# Editing a nanobody against an ABM domain-containing protein

The target is an ABM domain-containing protein from Actinomycetes.

Target sequence: MSEVIVVATISPKPGEEQAVRDAVLKAIPQVHDEPGCGKYALHEATGDSTDLVMIERWESTEALATHGSAPALTELGKAIGGLLAGPLDVRTFTAVPAGQDDKGAI

Starting nanobody, numbered sequentially along the chain: EVQLVESGGGLVQPGGSLTLSCAASGFAFSEYLMAWYRQAPGKKRELVAFINPEGLKAYMDSVKGRFTISRDNAKNSVYLQMNSLRAEDTAVYYCAALKEGSTEFSWGQGTLVTVSS

Modelled complex:
Amino acid sequence: MSEVIVVATISPKPGEEQAVRDAVLKAIPQVHDEPGCGKYALHEATGDSTDLVMIERWESTEALATHGSAPALTELGKAIGGLLAGPLDVRTFTAVPAGQDDKGAI
Amino acid sequence: EVQLVESGGGLVQPGGSLTLSCAASGFAFSEYLMAWYRQAPGKKRELVAFINPEGLKAYMDSVKGRFTISRDNAKNSVYLQMNSLRAEDTAVYYCAALKEGSTEFSWGQGTLVTVSS
């Protein structure tokens, strides 16, 4: 199985931005310990948007699916499920490595 | 014993729609992440979508907006609604199950979807 890249967009309800951000930050160390987690890195939108984006690398789609049912994500989902403007927007990609190793892949 | 039986595959024209079903038995369905994978001839099996016990969904990018995964815990079933079908969606589609906290998948036997004029 090849590695999979994930871009997950998290959109807090107005007024819930800090609570969502704090909850996501608390989950990160647990996710980093999950099998097959190569990267799990939180990003904030620039400008006026309050969206958060998680950029992830998993060793396989099976590792990603295992993450989807792991305690860290289950606990996060319970903490923020009522605080989001809509469901998570989760997109998956396969890398197309090119150029320098440290610049052409994440 | 975990048993997964897919149904709903068939021949459909490009732009058409199809609903796949997977009937599950032999386990506590509500505790499992359910997934659809597909395998086209000569290609590796790839994840299409999954839905965890809490209802979190993920899709491969090429099907997002066209496919919808859902589950009915009362009927021990998971579904894949496929709209705006394309020739590249032609594959054998497999239902898969993963117990929460586990890394070992159980697989169904597959149902063939052919998208052709």

Every structure and every change in binding described here is predicted, not measured.

## L56I

The L56I mutant is predicted to bind far worse than the parent sequence, which for now is the starting nanobody. Leu56, in the binder's CDR2, rests against target Leu73 and Leu88. Isoleucine is just as hydrophobic but branches closer to the backbone, and with it the binder cannot be placed reliably on the target. Shape may be the difficulty, although there are no dependable new contacts to check.

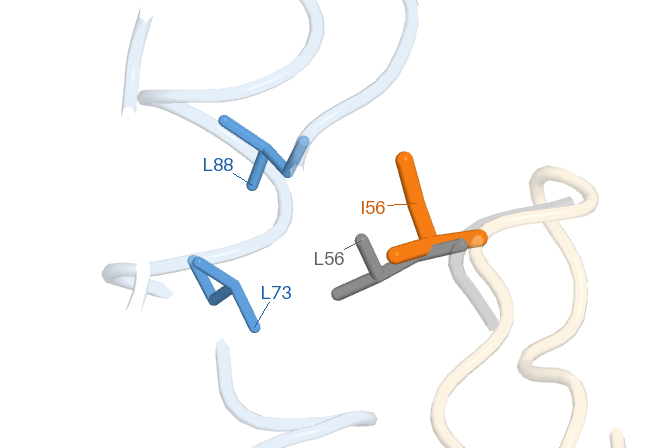
L56I overlaid on the parent pose, with the old side chain in gray, the new one in orange, and target Leu73 and Leu88 in blue. These views use one predicted model apiece and draw its polar contacts as dashes; some don't hold up in repeat predictions, and the text doesn't count them.

## E54T

The binder bearing E54T underperforms the parent sequence in the prediction. Glu54 of CDR2 only grazes target Thr74. Threonine removes the charge and shortens the side chain while keeping it polar. The mutant has no well-defined binding mode, and so marginal an original contact does little to explain why.

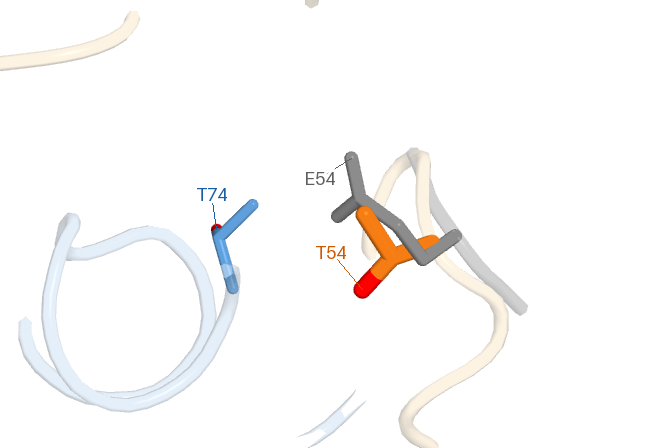
E54T overlaid on the parent pose, beside target Thr74.

## P53V

Swapping in P53V is expected to weaken binding. Pro53 of CDR2 makes no lasting contact with the target, yet with valine there the modelled complex becomes uncertain. The effect may be indirect, since proline restricts the loop's backbone and valine could relax that restraint without offering anything in return.

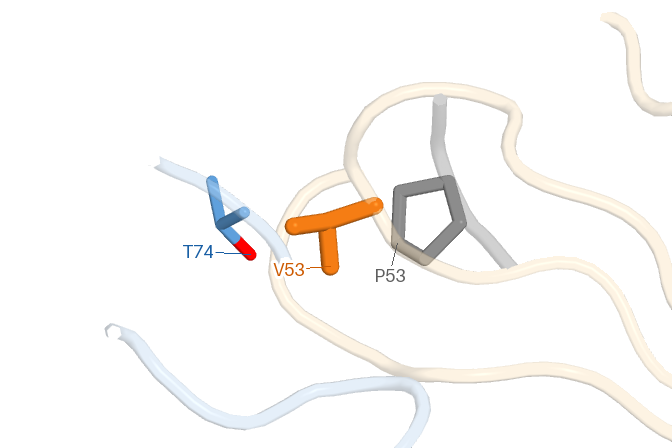
P53V, shown with target Thr74.

## E54N

Set against the parent sequence, the E54N mutant has about the same predicted binding, and the edit is not kept. Binder Asn54 brushes target Leu73 and Gly77 as well as Thr74, without engaging any of them firmly. Elsewhere, binder Met60 gains a contact with target Thr61 while binder Leu98 leaves target Ala65, changes that may offset each other.

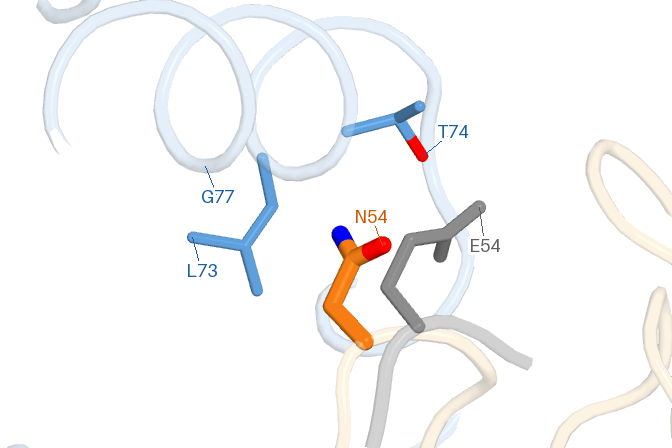
E54N near target Leu73, Thr74 and Gly77.

## E54V

With E54V, the binder is predicted to outperform the parent sequence, and the edit is carried forward. Binder Val54 still only skims target Thr74, while binder Leu98 and Phe105 lose their respective contacts with target Ala65 and Glu62, so the contacts do not explain the gain. Since neither asparagine nor the similarly shaped threonine helps, the position seems to prefer a small nonpolar group, beyond simply losing its charge.

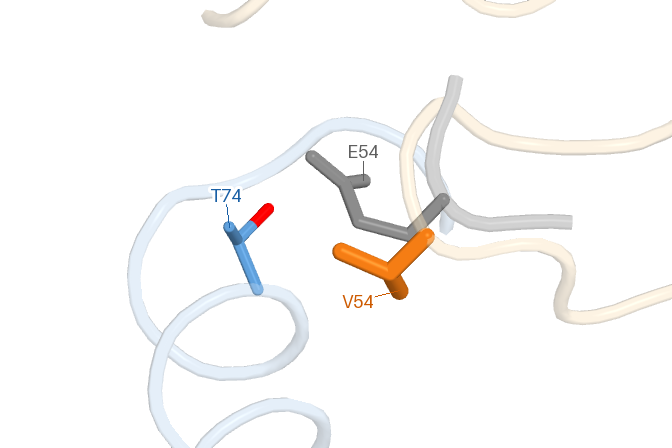
E54V beside target Thr74.

## L98Q

Introducing L98Q is predicted to leave a far weaker binder. Leu98 of CDR3 lies lightly against target Ala65, Thr66 and Ser69, and with glutamine no convincing complex emerges. Light as those contacts are, leucine may cover this helical surface in a way that a polar amide, which needs water or hydrogen-bond partners, cannot.

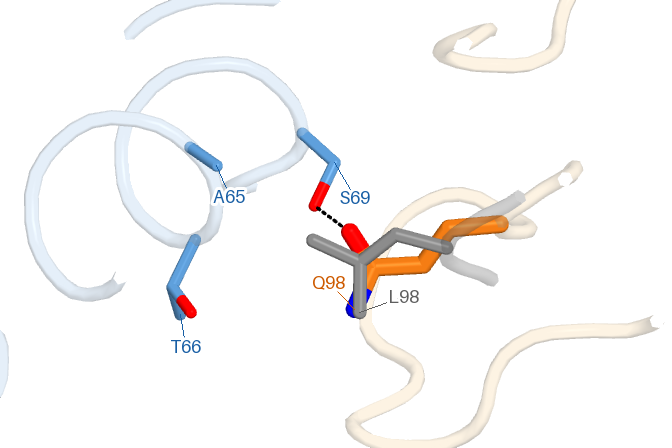
L98Q facing target Ala65, Thr66 and Ser69.

## A58V

The A58V mutant is computed to bind far better than the parent sequence and replaces it, so both E54V and A58V go forward. Ala58 of CDR2 scarcely reaches Val90 on the target's strand, whereas valine sits firmly against it. The extra methyl groups probably fill a hydrophobic gap, which appears to outweigh the loss of a backbone hydrogen bond between binder Tyr59 and target Thr92.

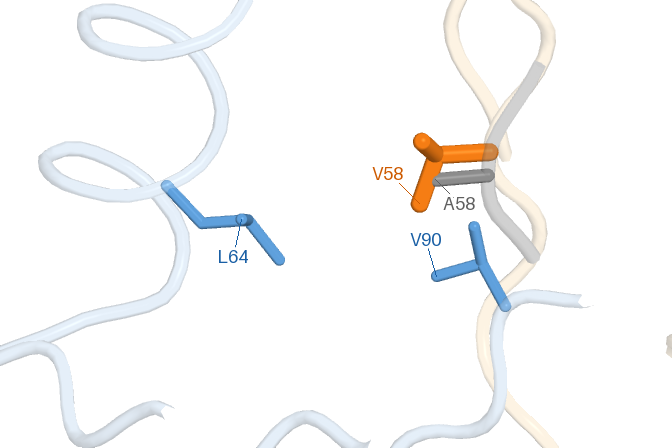
A58V with target Leu64 and Val90.

## N52Y

The binder carrying N52Y falls far below the parent sequence in predicted binding. Asn52 of CDR2 forms a hydrogen bond to the backbone of target Gly68, where the absence of a side chain allows a close approach. The tyrosine mutant has no trustworthy placement, plausibly because its ring is too bulky for this spot and cannot reproduce the short amide's bond.

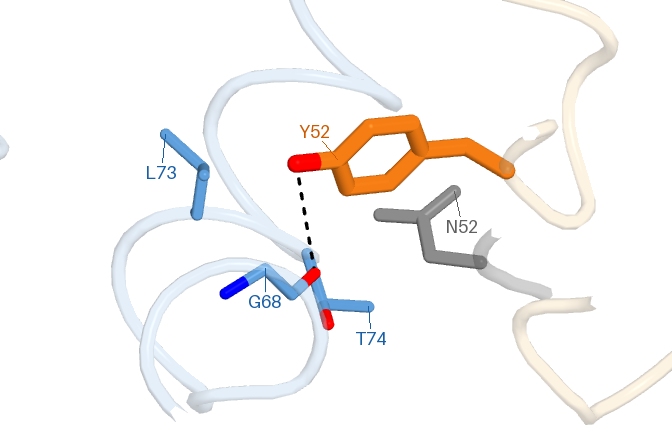
N52Y among target Gly68, Leu73 and Thr74.

## E100V

Putting in E100V is expected to make the nanobody a weaker binder. Glu100 of CDR3 makes glancing contact with target Ser69, Pro71 and Thr74, while valine settles against Ser69 alone. A closer contact is therefore no guarantee of a gain, and the longer, charged side chain may be better suited to this partly polar surface.

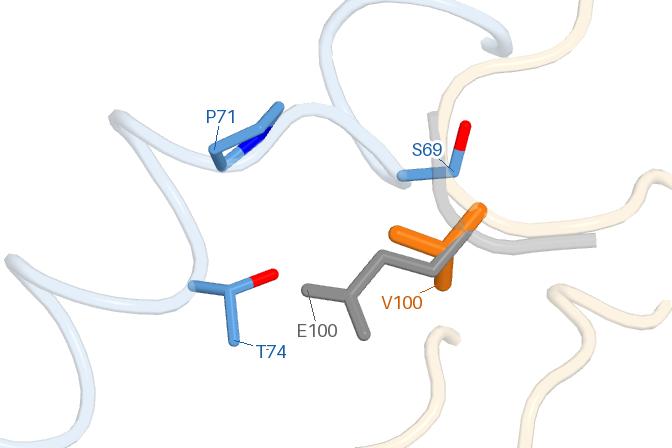
E100V near target Ser69, Pro71 and Thr74.

## L33I

Compared with the parent sequence, the L33I mutant has far worse predicted binding. Leu33 of CDR1 lies against target Gly68 and Ser69, and its isomer leaves the binding mode unresolved. Such small target residues bring the binder close to the helix backbone, so there is probably little tolerance for moving the side chain's branch point.

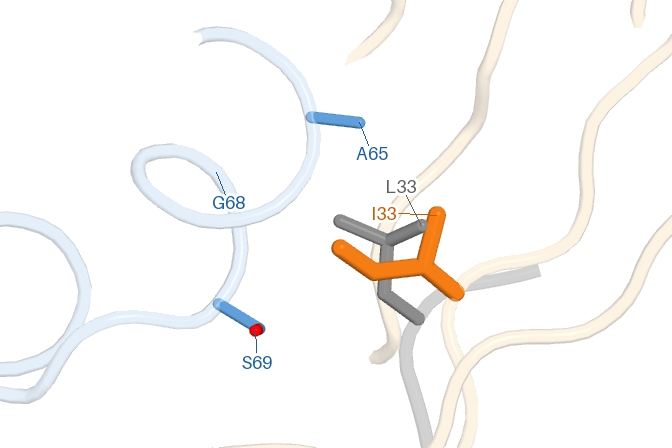
L33I opposite target Ala65, Gly68 and Ser69.

## G101N

The binder bearing G101N performs like the parent sequence in the prediction, and glycine stays. Gly101 of CDR3 makes a main-chain hydrogen bond with the backbone of target Ser69. Asparagine preserves it and adds a contact with target Pro71, which apparently contributes little.

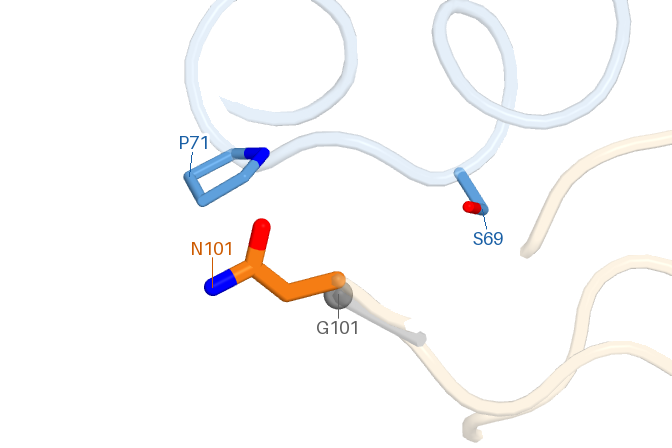
G101N with target Ser69 and Pro71.

## L56I on the E54V+A58V background

Swapping in L56I is now predicted to strengthen binding, and the edit joins the parent sequence. Binder Ile56 meets target Leu73 and Leu88 just as leucine does, while nearby binder Val54 gains a contact with target Gly77. The same edit fares very badly in the starting nanobody. Presumably E54V, A58V or both seat CDR2 in a way that accommodates isoleucine, though their roles cannot be separated here.

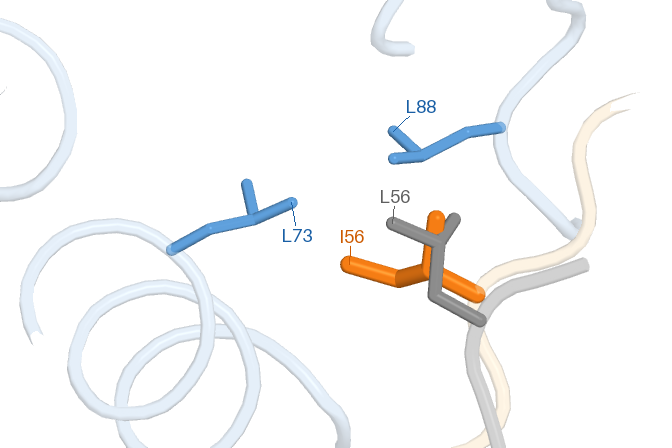
L56I beside target Leu73 and Leu88.

## V54H

The V54H mutant comes out far worse than the parent sequence in computed binding. By now binder Val54 nestles against Thr74, Gly77 and Lys78 on a target helix. Histidine keeps Thr74 and Lys78 but loses Gly77, and binder Glu100 comes away from target Pro71. A larger, polar ring probably fits poorly over the glycine, consistent with a preference for a compact nonpolar side chain.

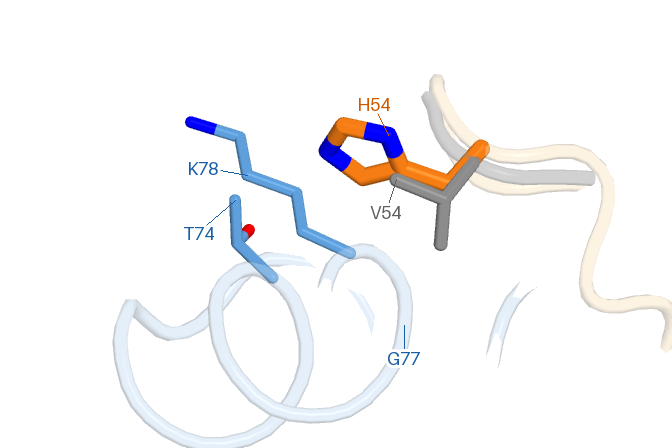
V54H with target Thr74, Gly77 and Lys78.

## K57F

With K57F, the binder roughly matches the parent sequence in predicted binding, so lysine is retained. Lys57 of CDR2 only brushes target Val90. Phenylalanine instead leans on target Pro87, a reasonable partner for an aromatic ring, but binder Ile56 loses target Leu88. This looks like an even trade of hydrophobic contacts.

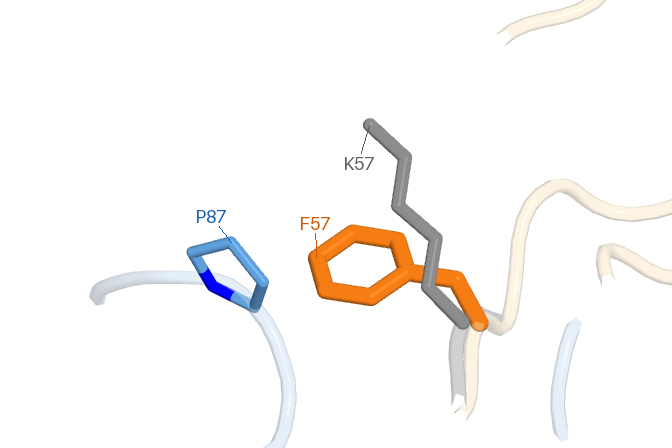
K57F next to target Pro87.

## L98F

Introducing L98F is expected to weaken binding greatly. Binder Leu98 now rests on target Ser69. Phenylalanine reaches target Thr66 as well, and binder Glu100 gains a contact with target Ser69, so the contacts alone do not account for the loss. Taken with L98Q, the result suggests that this position needs leucine's size and shape as well as its hydrophobicity.

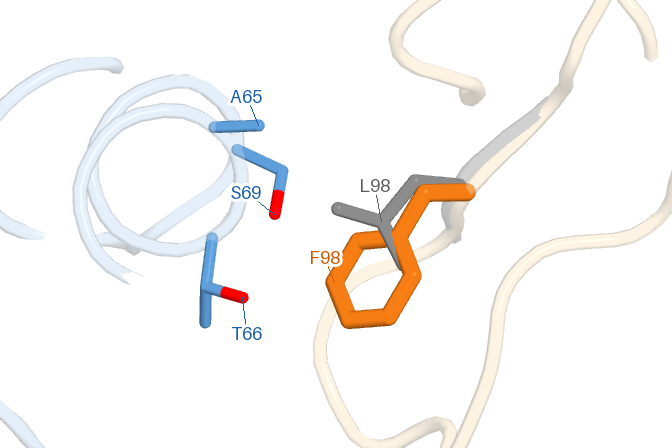
L98F facing target Ala65, Thr66 and Ser69.

## I56R

Against the parent sequence, the I56R mutant is predicted to bind far worse. Binder Ile56 occupies the hydrophobic patch formed by target Leu73 and Leu88, and with arginine the nanobody finds no reliable seat. Burying a long, charged side chain against leucines would be costly, which is the likely explanation.

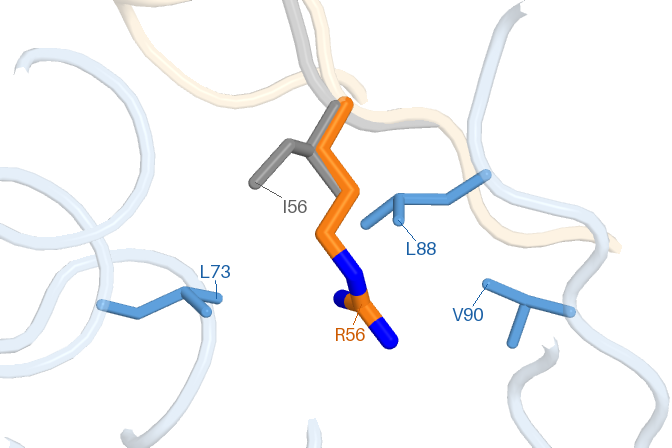
I56R overlaid on the parent pose, with target Leu73, Leu88 and Val90.

## T103S

The binder carrying T103S is computed to perform much like the parent sequence, and the edit is set aside. Thr103 of CDR3 makes only faint contact with target Thr66, as does serine. The methyl group that distinguishes them seems to matter little at the rim of the interface.

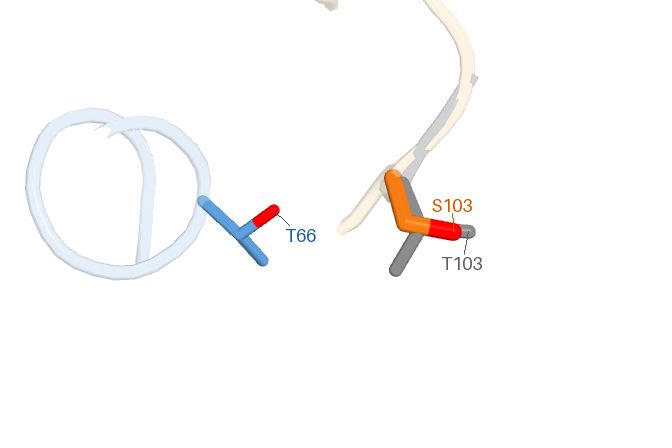
T103S near target Thr66.

## P53Q

Swapping in P53Q is predicted to give a stronger binder, and the edit is kept. Binder Pro53 at this stage just reaches target Thr74. Glutamine lies against both Ser69 and Thr74 of the target and forms a hydrogen bond to the Ser69 backbone. Its reach and amide may repay the loss of proline as valine could not, although P53V is tested in a different background.

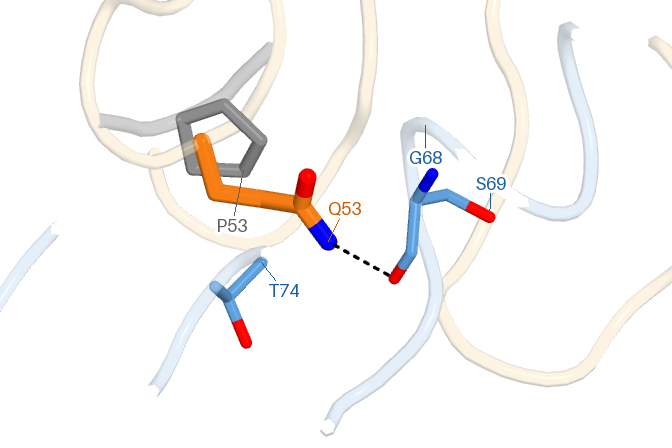
P53Q with target Gly68, Ser69 and Thr74.

## P53Q+E54V+L56I+A58V

The best design overall: EVQLVESGGGLVQPGGSLTLSCAASGFAFSEYLMAWYRQAPGKKRELVAFINQVGIKVYMDSVKGRFTISRDNAKNSVYLQMNSLRAEDTAVYYCAALKEGSTEFSWGQGTLVTVSS

This nanobody carries P53Q+E54V+L56I+A58V, all in CDR2. It is predicted to bind far better than the starting sequence, and its interface is modelled with confidence.

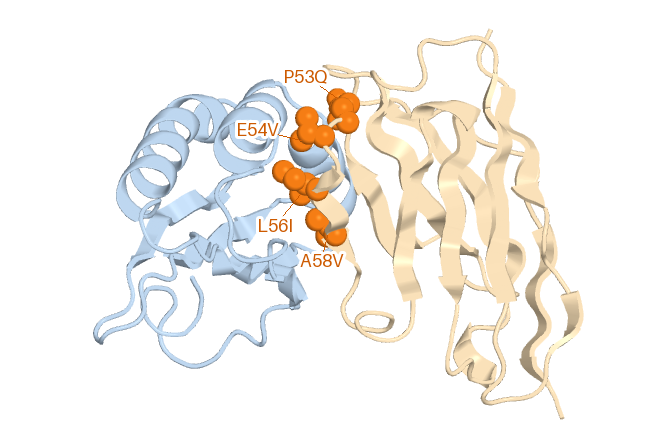
The final complex, with the target in pale blue, the binder in pale orange and the side chains changed by P53Q+E54V+L56I+A58V as orange spheres.

## What this target wants from a binder

The predictions favor compact hydrophobic side chains along CDR2: binder Val54 against target Thr74, Gly77 and Lys78, binder Val58 against target Val90, and, with those valines present, binder Ile56 against target Leu73 and Leu88. Where the target offers its backbone, they favor amides, with binder Asn52 and Gln53 bonding to target Gly68 and Ser69 respectively. Around the same helical stretch, they favor keeping binder Leu33 and Leu98, and prefer glutamate to valine at binder position 100.

In the final model, binder Phe50 also covers target Leu64, Ala65 and Gly68, and the framework's Asp61 and Lys64 form salt bridges with target Arg91 and Asp89. These positions are never edited, so their importance is inferred from the structure alone.

The predictions argue against rings in place of binder Asn52, Val54 or Leu98, arginine at 56, glutamine at 98 and isoleucine at 33, and are largely indifferent to the edits tried at 57, 101 and 103. Overall they favor a close match of shape and polarity over simply adding contacts, and the preferred shape can depend on the neighboring residues.